Nanobody substitutions against the topoisomerase IB N-terminal domain of Enhygromyxa salina

The site on this target sets a mixed chemical problem. Within a small area it offers acidic glutamates, basic arginines, two tyrosines, a tryptophan and several small residues. A binder therefore has to meet both signs of charge, and also bury some greasy surface without crowding its neighbours. The target is the DNA topoisomerase IB N-terminal domain-containing protein from Enhygromyxa salina, and the binder is a nanobody of 112 residues. No binding was measured for anything on this page: the structures and the effects of each substitution are all computed.

Target sequence: MSPKRSRESSHALLLRNDPQLAAACAGLRYVNAEEPGLGRRRHRRGFGYYDESGVHIETAQIKQRINALAIPPAWTNVWICADARGHVQATGYDDRGRKQYTNHSDWVAVRDRAKFPKLD
Starting nanobody: EVQLVESGGGLVQAGGSLRLSCVASGIDFSLNIMAWYRQPPGNERDWVATITRSSPKYADSVKGRFTVSRDNAKNTLYLQMNSLEPEDTATYYCWDRANVIWGQGTLVTVSS

Here is the predicted structure of the unmutated complex.
Amino acid sequence: MSPKRSRESSHALLLRNDPQLAAACAGLRYVNAEEPGLGRRRHRRGFGYYDESGVHIETAQIKQRINALAIPPAWTNVWICADARGHVQATGYDDRGRKQYTNHSDWVAVRDRAKFPKLD
Amino acid sequence: EVQLVESGGGLVQAGGSLRLSCVASGIDFSLNIMAWYRQPPGNERDWVATITRSSPKYADSVKGRFTVSRDNAKNTLYLQMNSLEPEDTATYYCWDRANVIWGQGTLVTVSS
Repeated sequence: MSPKRSRESSHALLLRNDPQLAAACAGLRYVNAEEPGLGRRRHRRGFGYYDESGVHIETAQIKQRINALAIPPAWTNVWICADARGHVQATGYDDRGRKQYTNHSDWVAVRDRAKFPKLD
Repeated sequence: EVQLVESGGGLVQAGGSLRLSCVASGIDFSLNIMAWYRQPPGNERDWVATITRSSPKYADSVKGRFTVSRDNAKNTLYLQMNSLEPEDTATYYCWDRANVIWGQGTLVTVSS
């Protein structure tokens, strides 16, 4: 038999080979942050949030979810996943122009298991 | 003040082509994520294409037929639409993700 790959866990193998399945197994949908989502615009007194049609979001439940994401105020070109079960919940660009991600907490757990197998 | 103005819409036969333009004023949009959306008559606004600095993404319904591009020197976003179908009939809007602002739209009508 081939040598055992002792450094690669079953979580790491699944994540590498089939990230869509890895997300689904965690109850998440694997999303493309370039697809439609919600937007954030800076105002004098904070931020406004907007749906894909440019309509200001007034729905308390949606605003509550967004606020819980704690999206850094310095981010630009902010994309917010419309789906609360998306594996990535937000993206943006920091003050150095680097793309940044806010992952769903369950996706963080998936990636942590792949990186730190003993946490299983 | 950022303004987006679309142009290039019109009437075209099925199988034909159109090139839409979106000229941005009031900013340099070279770092902005820009997108095209369309609203068919009586329907919701649908995503068509997104472009970051140079990396395009497309809705499945237009993949292979439409090409989004940008000319940062002219502050202009383009949508090349080939092999048009009657289902492509819609008002096309450009969108600036950084400023969360829409253009006024340009009507495309594809006749059978």

Residues are numbered sequentially along each chain, not by an antibody scheme. On the target, the acidic part of the site is E34 and E35, beside N32, A33 and P36. The basic part is R40 and R41, near G39 and Y50. N77, V78 and W79 form a loop, with Y93 close by. In the starting nanobody, I33 in CDR1 and R97, A98, N99 and V100 in CDR3 made most of the modelled contacts, helped by the framework residues Y37 and W102. Each mutant below was compared with the template, meaning the best design so far.

The first mutant carried T50S+R97Y. In the template, T50 in CDR2 only grazed the target's E34, while R97 in CDR3 packed against N77, V78 and W79. Predicted binding was greatly reduced, and the template stayed as it was. The model found no reliable placement for either new side chain. Tyrosine is large enough to fill space but lacks arginine's positive charge, which may matter beside E34 and E35; the pairing leaves the share of each substitution open.

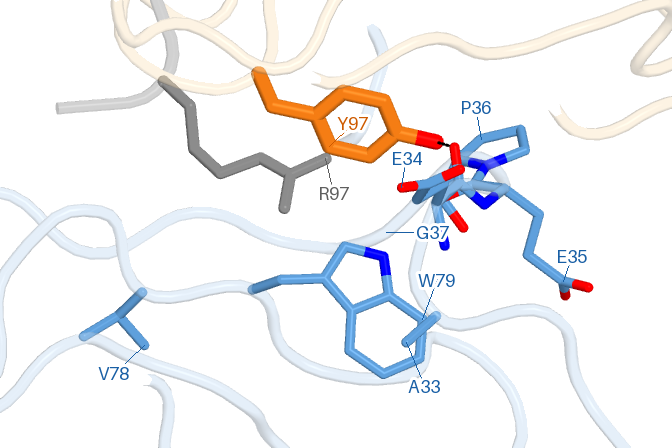
Close-up of R97Y with target residues A33, E34, E35, P36, G37, V78 and W79; the old side chain is gray, the new one orange and the target's residues blue. Throughout, dashed lines are the polar contacts of just the one model drawn; the text goes by what most predictions agree on, which may be fewer bonds.

The next mutant was A98V+V100I, two enlargements in CDR3. A98 made a backbone hydrogen bond to N77; V100 packed on G39 and Y50 and made a backbone hydrogen bond to R41. The modelled interaction became far weaker, so neither change was kept. No trustworthy pose emerged from which to read new contacts. The added bulk may have been hard to fit, though the pair cannot show at which position.

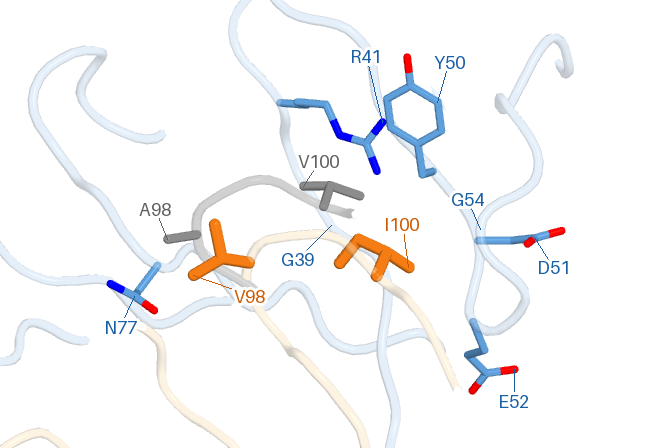
Close-up of V100I and A98V with target residues G39, R41, Y50, D51, E52, G54 and N77.

N32D+R97S came next. N32 in CDR1 made only marginal contact with N77, whereas R97 packed on N77, V78 and W79. The result was a large predicted loss, and the template was retained. Neither replacement could be placed with any certainty. Serine is short and uncharged, and aspartate brings negative charge towards a site with two glutamates, so either could have contributed.

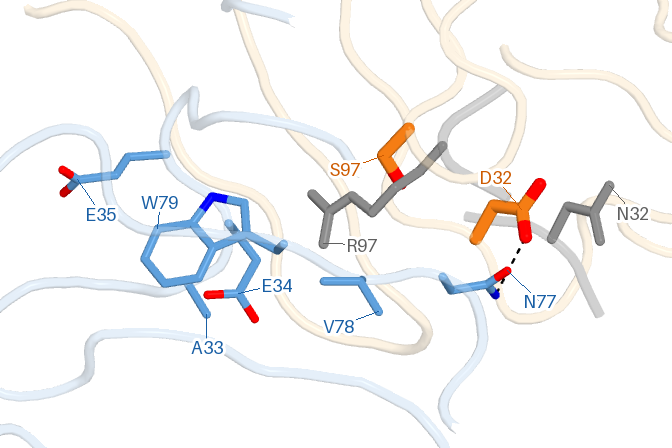
Close-up of R97S and N32D with target residues A33, E34, E35, N77, V78 and W79.

R97M changed the same arginine alone, with its packing on N77, V78 and W79 at stake. Predicted binding fell steeply, and the substitution was dropped. The modelled complex was too uncertain to give contacts for the methionine. Because methionine is also long and flexible, the likely inference is that length without positive charge was not enough here.

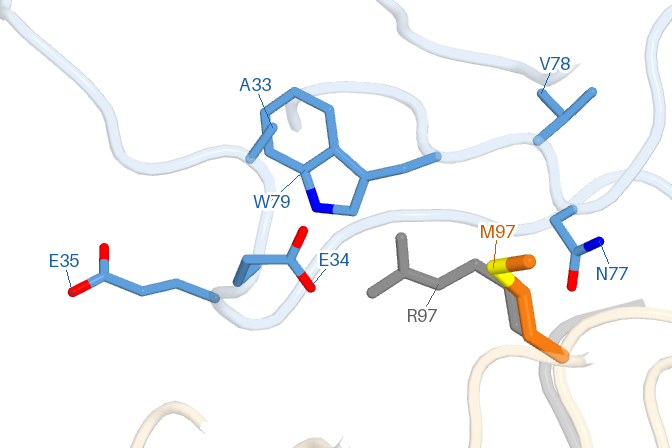
Close-up of R97M, laid onto the earlier design's pose, with target residues A33, E34, E35, N77, V78 and W79.

L31K replaced a greasy CDR1 residue with a charged one. L31 had little contact with the target beyond a light touch on N77. Predicted binding was improved, and K31 was carried forward into the template. The lysine touched N77 just as lightly, so the contacts do not explain the gain. Perhaps a charged side chain simply suits a position with so little to pack against better than leucine does.

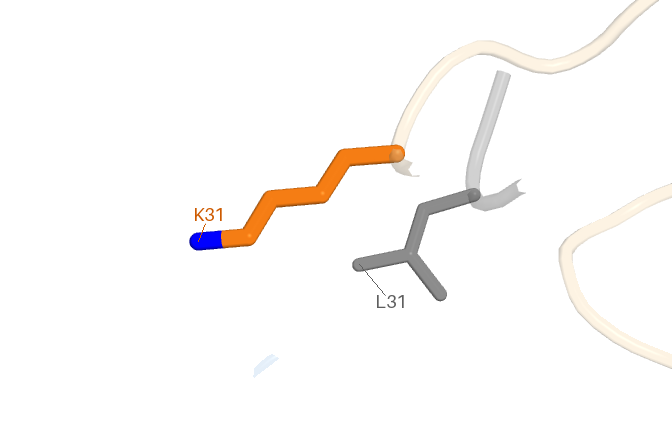
Close-up of L31K, with no target residue close enough to be drawn.

T50K+A98D was then tried on the new template. There, T50 hydrogen-bonded to E34 and packed against it, and A98 lay lightly against R40 and N77. The mutant suffered a large predicted loss, leaving the template unchanged. Neither new residue had a dependable modelled position. Aspartate is bulkier than alanine and may not have fitted against N77, but the effect of T50K cannot be separated from it.

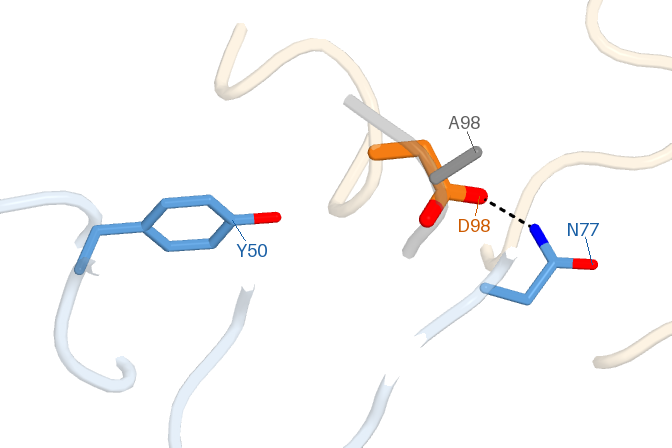
Close-up of A98D with target residues Y50 and N77.

I33V trimmed a CDR1 side chain slightly. I33 made a backbone hydrogen bond to N77 and packed on N77 and Y93. The modelled interaction got stronger, and V33 joined K31 in the template. Valine kept every one of those contacts, while A98 gained a backbone hydrogen bond to N77. Less helpfully, R97 now sat near the target's K99, a like charge. A slightly easier fit for the smaller side chain is a plausible reason for the gain.

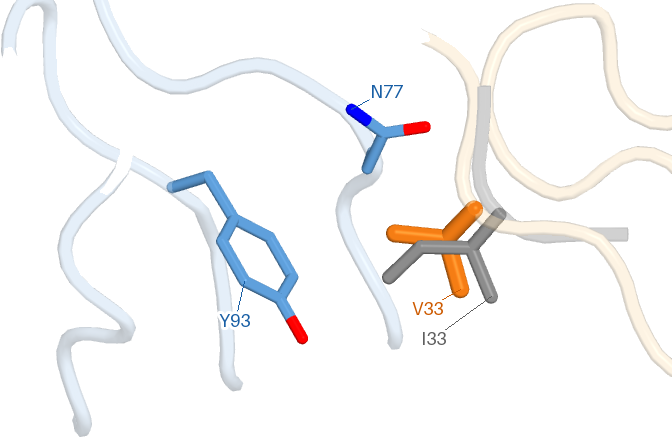
Close-up of I33V with target residues N77 and Y93.

K57A removed a charged side chain from CDR2. K57 formed a salt bridge with E34, although it also lay near the like-charged K99. This brought a plain predicted loss, and lysine was kept. A57 had no lasting contact with the target, and V100 lost its packing on R40; K31 gained a backbone hydrogen bond to N77, which did not make up the difference. The missing attraction to the glutamate is the likeliest cause.

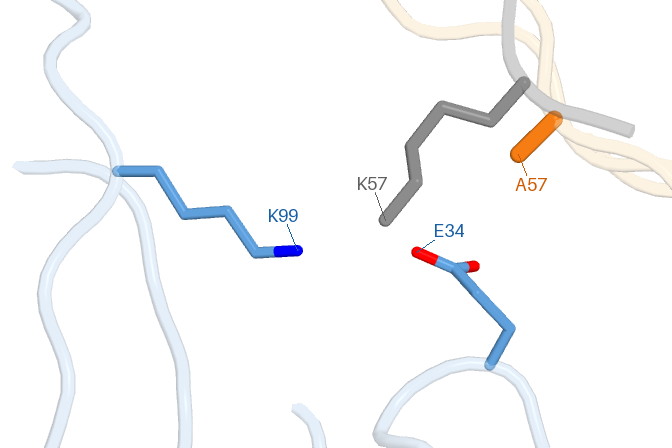
Close-up of K57A with target residues E34 and K99.

R97D reversed the charge at position 97. The arginine now formed a salt bridge with E34 as well as packing on N77, V78 and W79, with K99 as a like-charged neighbour. Predicted binding was greatly reduced, and R97 remained. The aspartate gave no pose worth interpreting. Swapping attraction to E34 for repulsion, on a much shorter side chain, would be expected to cost a great deal.

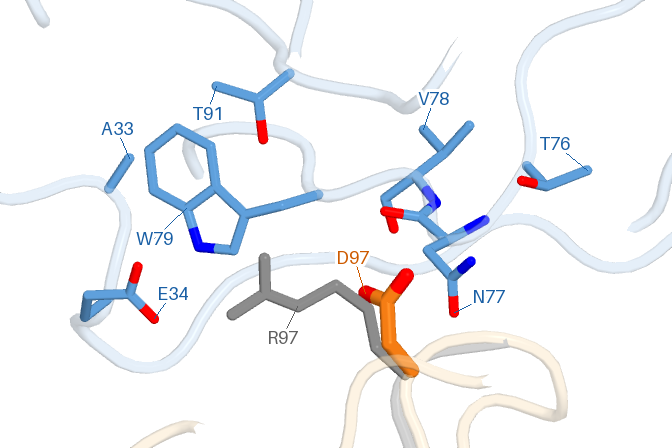
Close-up of R97D, laid onto the earlier design's pose, with target residues A33, E34, T76, N77, V78, W79 and T91.

V33I+N99D put isoleucine back at position 33 and added an acid in CDR3. V33 made a backbone hydrogen bond to N77 and packed on N77 and Y93; N99 had only slight contact with R41. The outcome was a far weaker modelled interaction, so V33 and N99 stayed. Yet I33 repeated the valine's contacts, and D99 made a backbone hydrogen bond to R41. W102 did lose a hydrogen bond to the backbone of E52, but K31, K57 and V100 all gained contacts. The contacts do not account for so large a loss, and the pair does not show which change caused it.

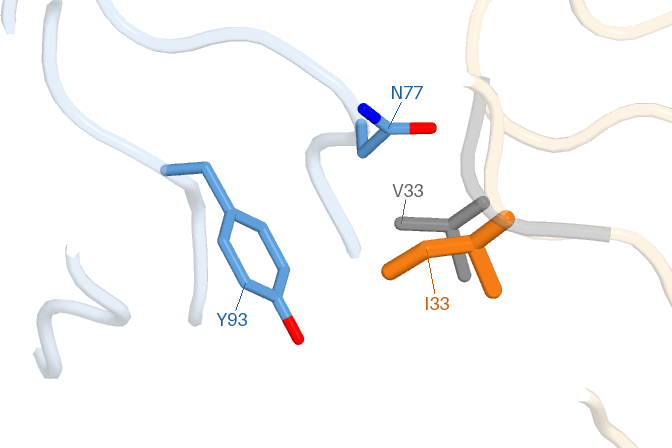
Close-up of V33I with target residues N77 and Y93.

T50H+V100N altered one residue in each of two loops. T50 hydrogen-bonded to E34 and packed on it; V100 packed on G39, R40 and Y50. There was a large predicted loss, and both original residues were retained. The model offered no firm position for H50 or N100. Polar asparagine is a poor substitute for valine in a packed spot, which may be part of the reason, but T50H was not tested apart from it.

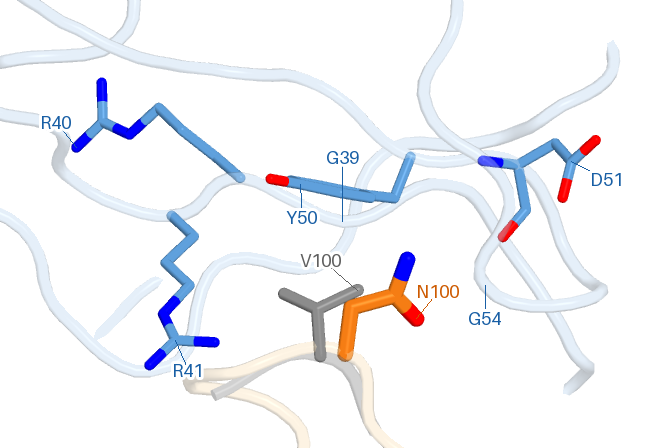
Close-up of V100N, laid onto the earlier design's pose, with target residues G39, R40, R41, Y50, D51 and G54.

T50Y tested position 50 by itself. The threonine's hydrogen bond to E34 and its packing there were what the substitution put at risk. Predicted binding dropped sharply, and T50 was kept. No believable arrangement of the tyrosine was obtained. Its much larger ring probably could not be accommodated where the compact threonine had sat against E34.

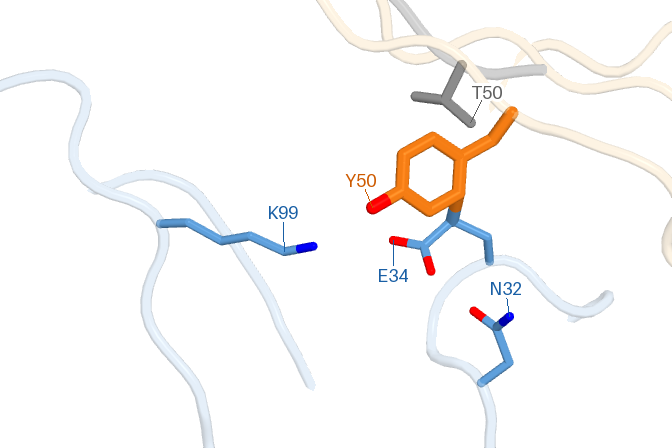
Close-up of T50Y with target residues N32, E34 and K99.

N32R+P56T changed CDR1 and CDR2 together. N32 met N77 only at the margin, and P56 had no lasting contact with the target. Predicted binding was improved, and R32 and T56 entered the template alongside K31 and V33. Both new side chains touched the target only lightly, R32 at N77 and T56 at E34. Elsewhere, K31 gained a backbone hydrogen bond to N77, and W47 shifted its packing from E34 to E35 and P36, while Y37 lost its contacts with E34 and P36. This mixed exchange does not clearly explain the gain, and the two substitutions share the credit.

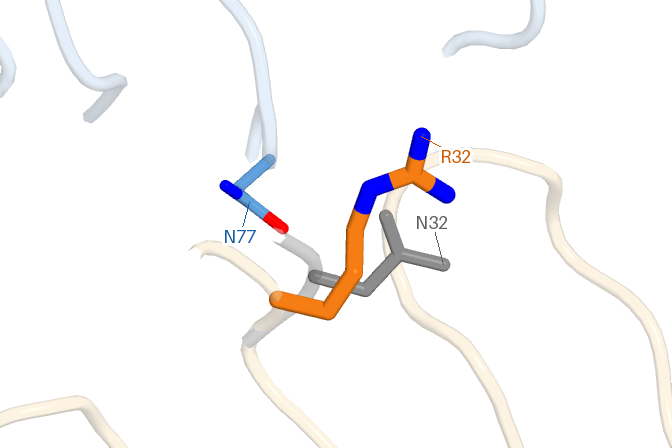
Close-up of N32R with target residue N77.

K57N returned to the CDR2 lysine. In the current template it packed on N32, E34 and E35 and formed a salt bridge with E35. The mutant showed a plain predicted loss, and K57 stayed. Asparagine still packed on E34, but its other contacts were gone. A shorter, neutral side chain cannot replace the lysine's charge, which is the probable reason.

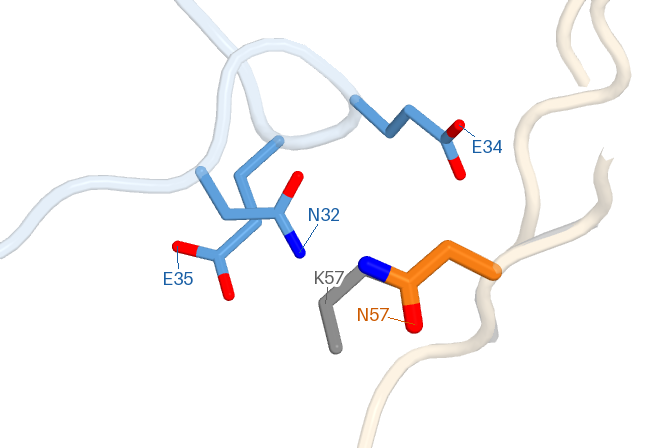
Close-up of K57N with target residues N32, E34 and E35.

A98T enlarged the small CDR3 residue on its own. A98 packed on N77. The modelled interaction became far weaker, and alanine was retained. This happened even though T98 formed hydrogen bonds to both the side chain and the backbone of N77; W102, meanwhile, lost its packing on G54. The extra bulk may have disturbed the fit around it by more than the new bonds returned.

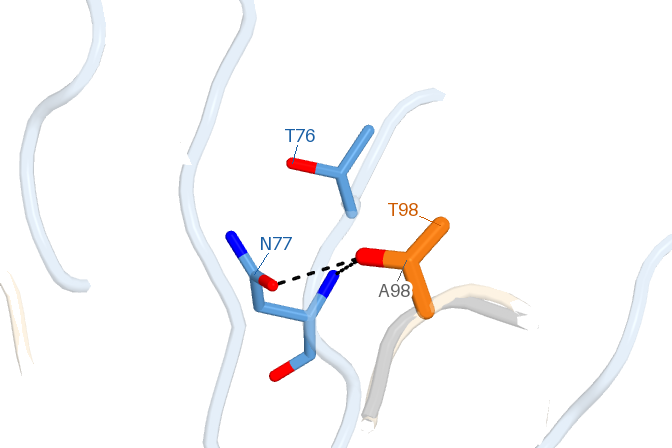
Close-up of A98T with target residues T76 and N77.

R97V+N99E changed two neighbours of A98. R97 hydrogen-bonded to the backbone of A33 and packed on N77, V78 and W79, while N99 touched R41 only slightly. A large predicted loss followed, and the template kept both residues. Neither new side chain could be located reliably. Valine has neither the reach nor the charge of arginine, a likely contributor, though N99E may have added to the loss.

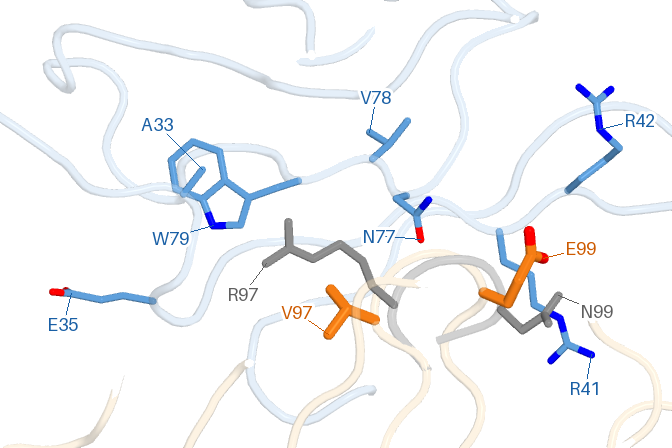
Close-up of R97V and N99E, laid onto the earlier design's pose, with target residues A33, E35, R41, R42, N77, V78 and W79.

R53Y+T56L altered two CDR2 positions. R53 hydrogen-bonded to the backbone of G97, and T56 made slight contact with E34. Predicted binding was greatly reduced, and neither substitution was adopted. Y53 hydrogen-bonded to N77 and packed on Y93 and G97, but L56 had no steady contact. W47 lost its packing on E35, T50 its hydrogen bond to the backbone of E34, and T52 its packing on E34. Loss of these contacts around the glutamates may have outweighed the tyrosine's new ones.

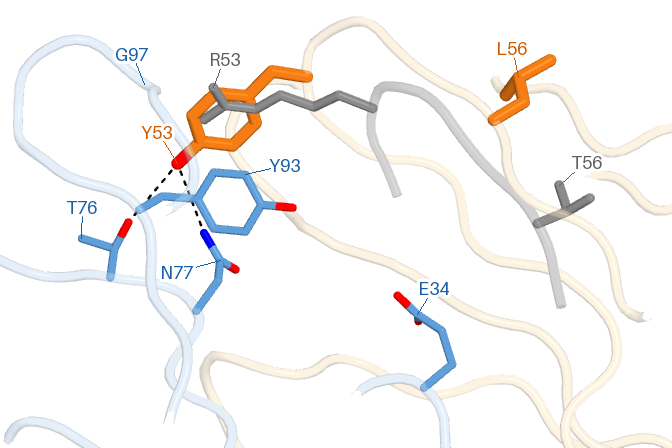
Close-up of R53Y and T56L with target residues E34, T76, N77, Y93 and G97.

The best design overall was therefore the starting nanobody with L31K+N32R+I33V+P56T, and its predicted binding was much better than that of the start.

Final nanobody: EVQLVESGGGLVQAGGSLRLSCVASGIDFSKRVMAWYRQPPGNERDWVATITRSSTKYADSVKGRFTVSRDNAKNTLYLQMNSLEPEDTATYYCWDRANVIWGQGTLVTVSS

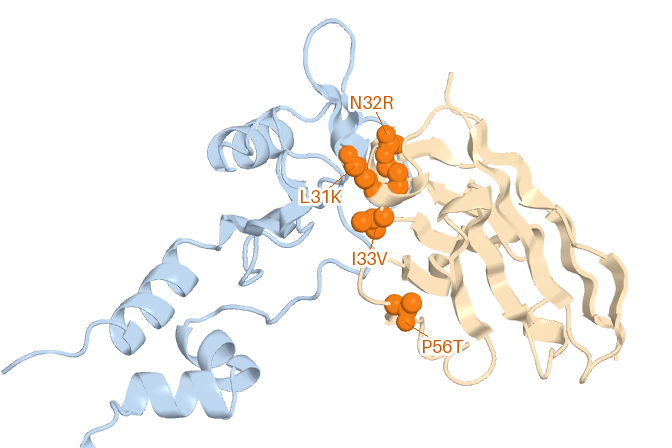
The whole final complex, with the target pale blue, the binder pale orange and the side chains that differ from the start shown as orange spheres.

Taken together, the predictions favor a binder that sets positive charge against E34 and E35 and keeps compact residues where it meets N77. Position 97 wants arginine: tyrosine, serine, methionine, aspartate and valine all came with large predicted losses, and methionine and aspartate did so alone. Position 57 wants lysine, since both alanine and asparagine weakened the modelled interaction. Position 98 wants alanine; threonine failed there by itself, despite new hydrogen bonds, and larger residues in pairs fared no better.

Threonine is the favored residue at position 50, where it meets E34. Only tyrosine was tested there alone, so the case against serine, lysine and histidine is weaker. At position 33, valine was favored over isoleucine. Valine at position 100 packs on G39 and Y50, and its replacements appeared only in losing pairs, as did those of N99 and R53. In CDR1, lysine at 31 helped, and arginine at 32 came with a gain shared with T56, although none of the three touches the target much through its side chain. What the predictions advise against is acid or lost charge near the glutamates, and added bulk at positions 50 and 98. They also warn that a new hydrogen bond does not guarantee a better binder.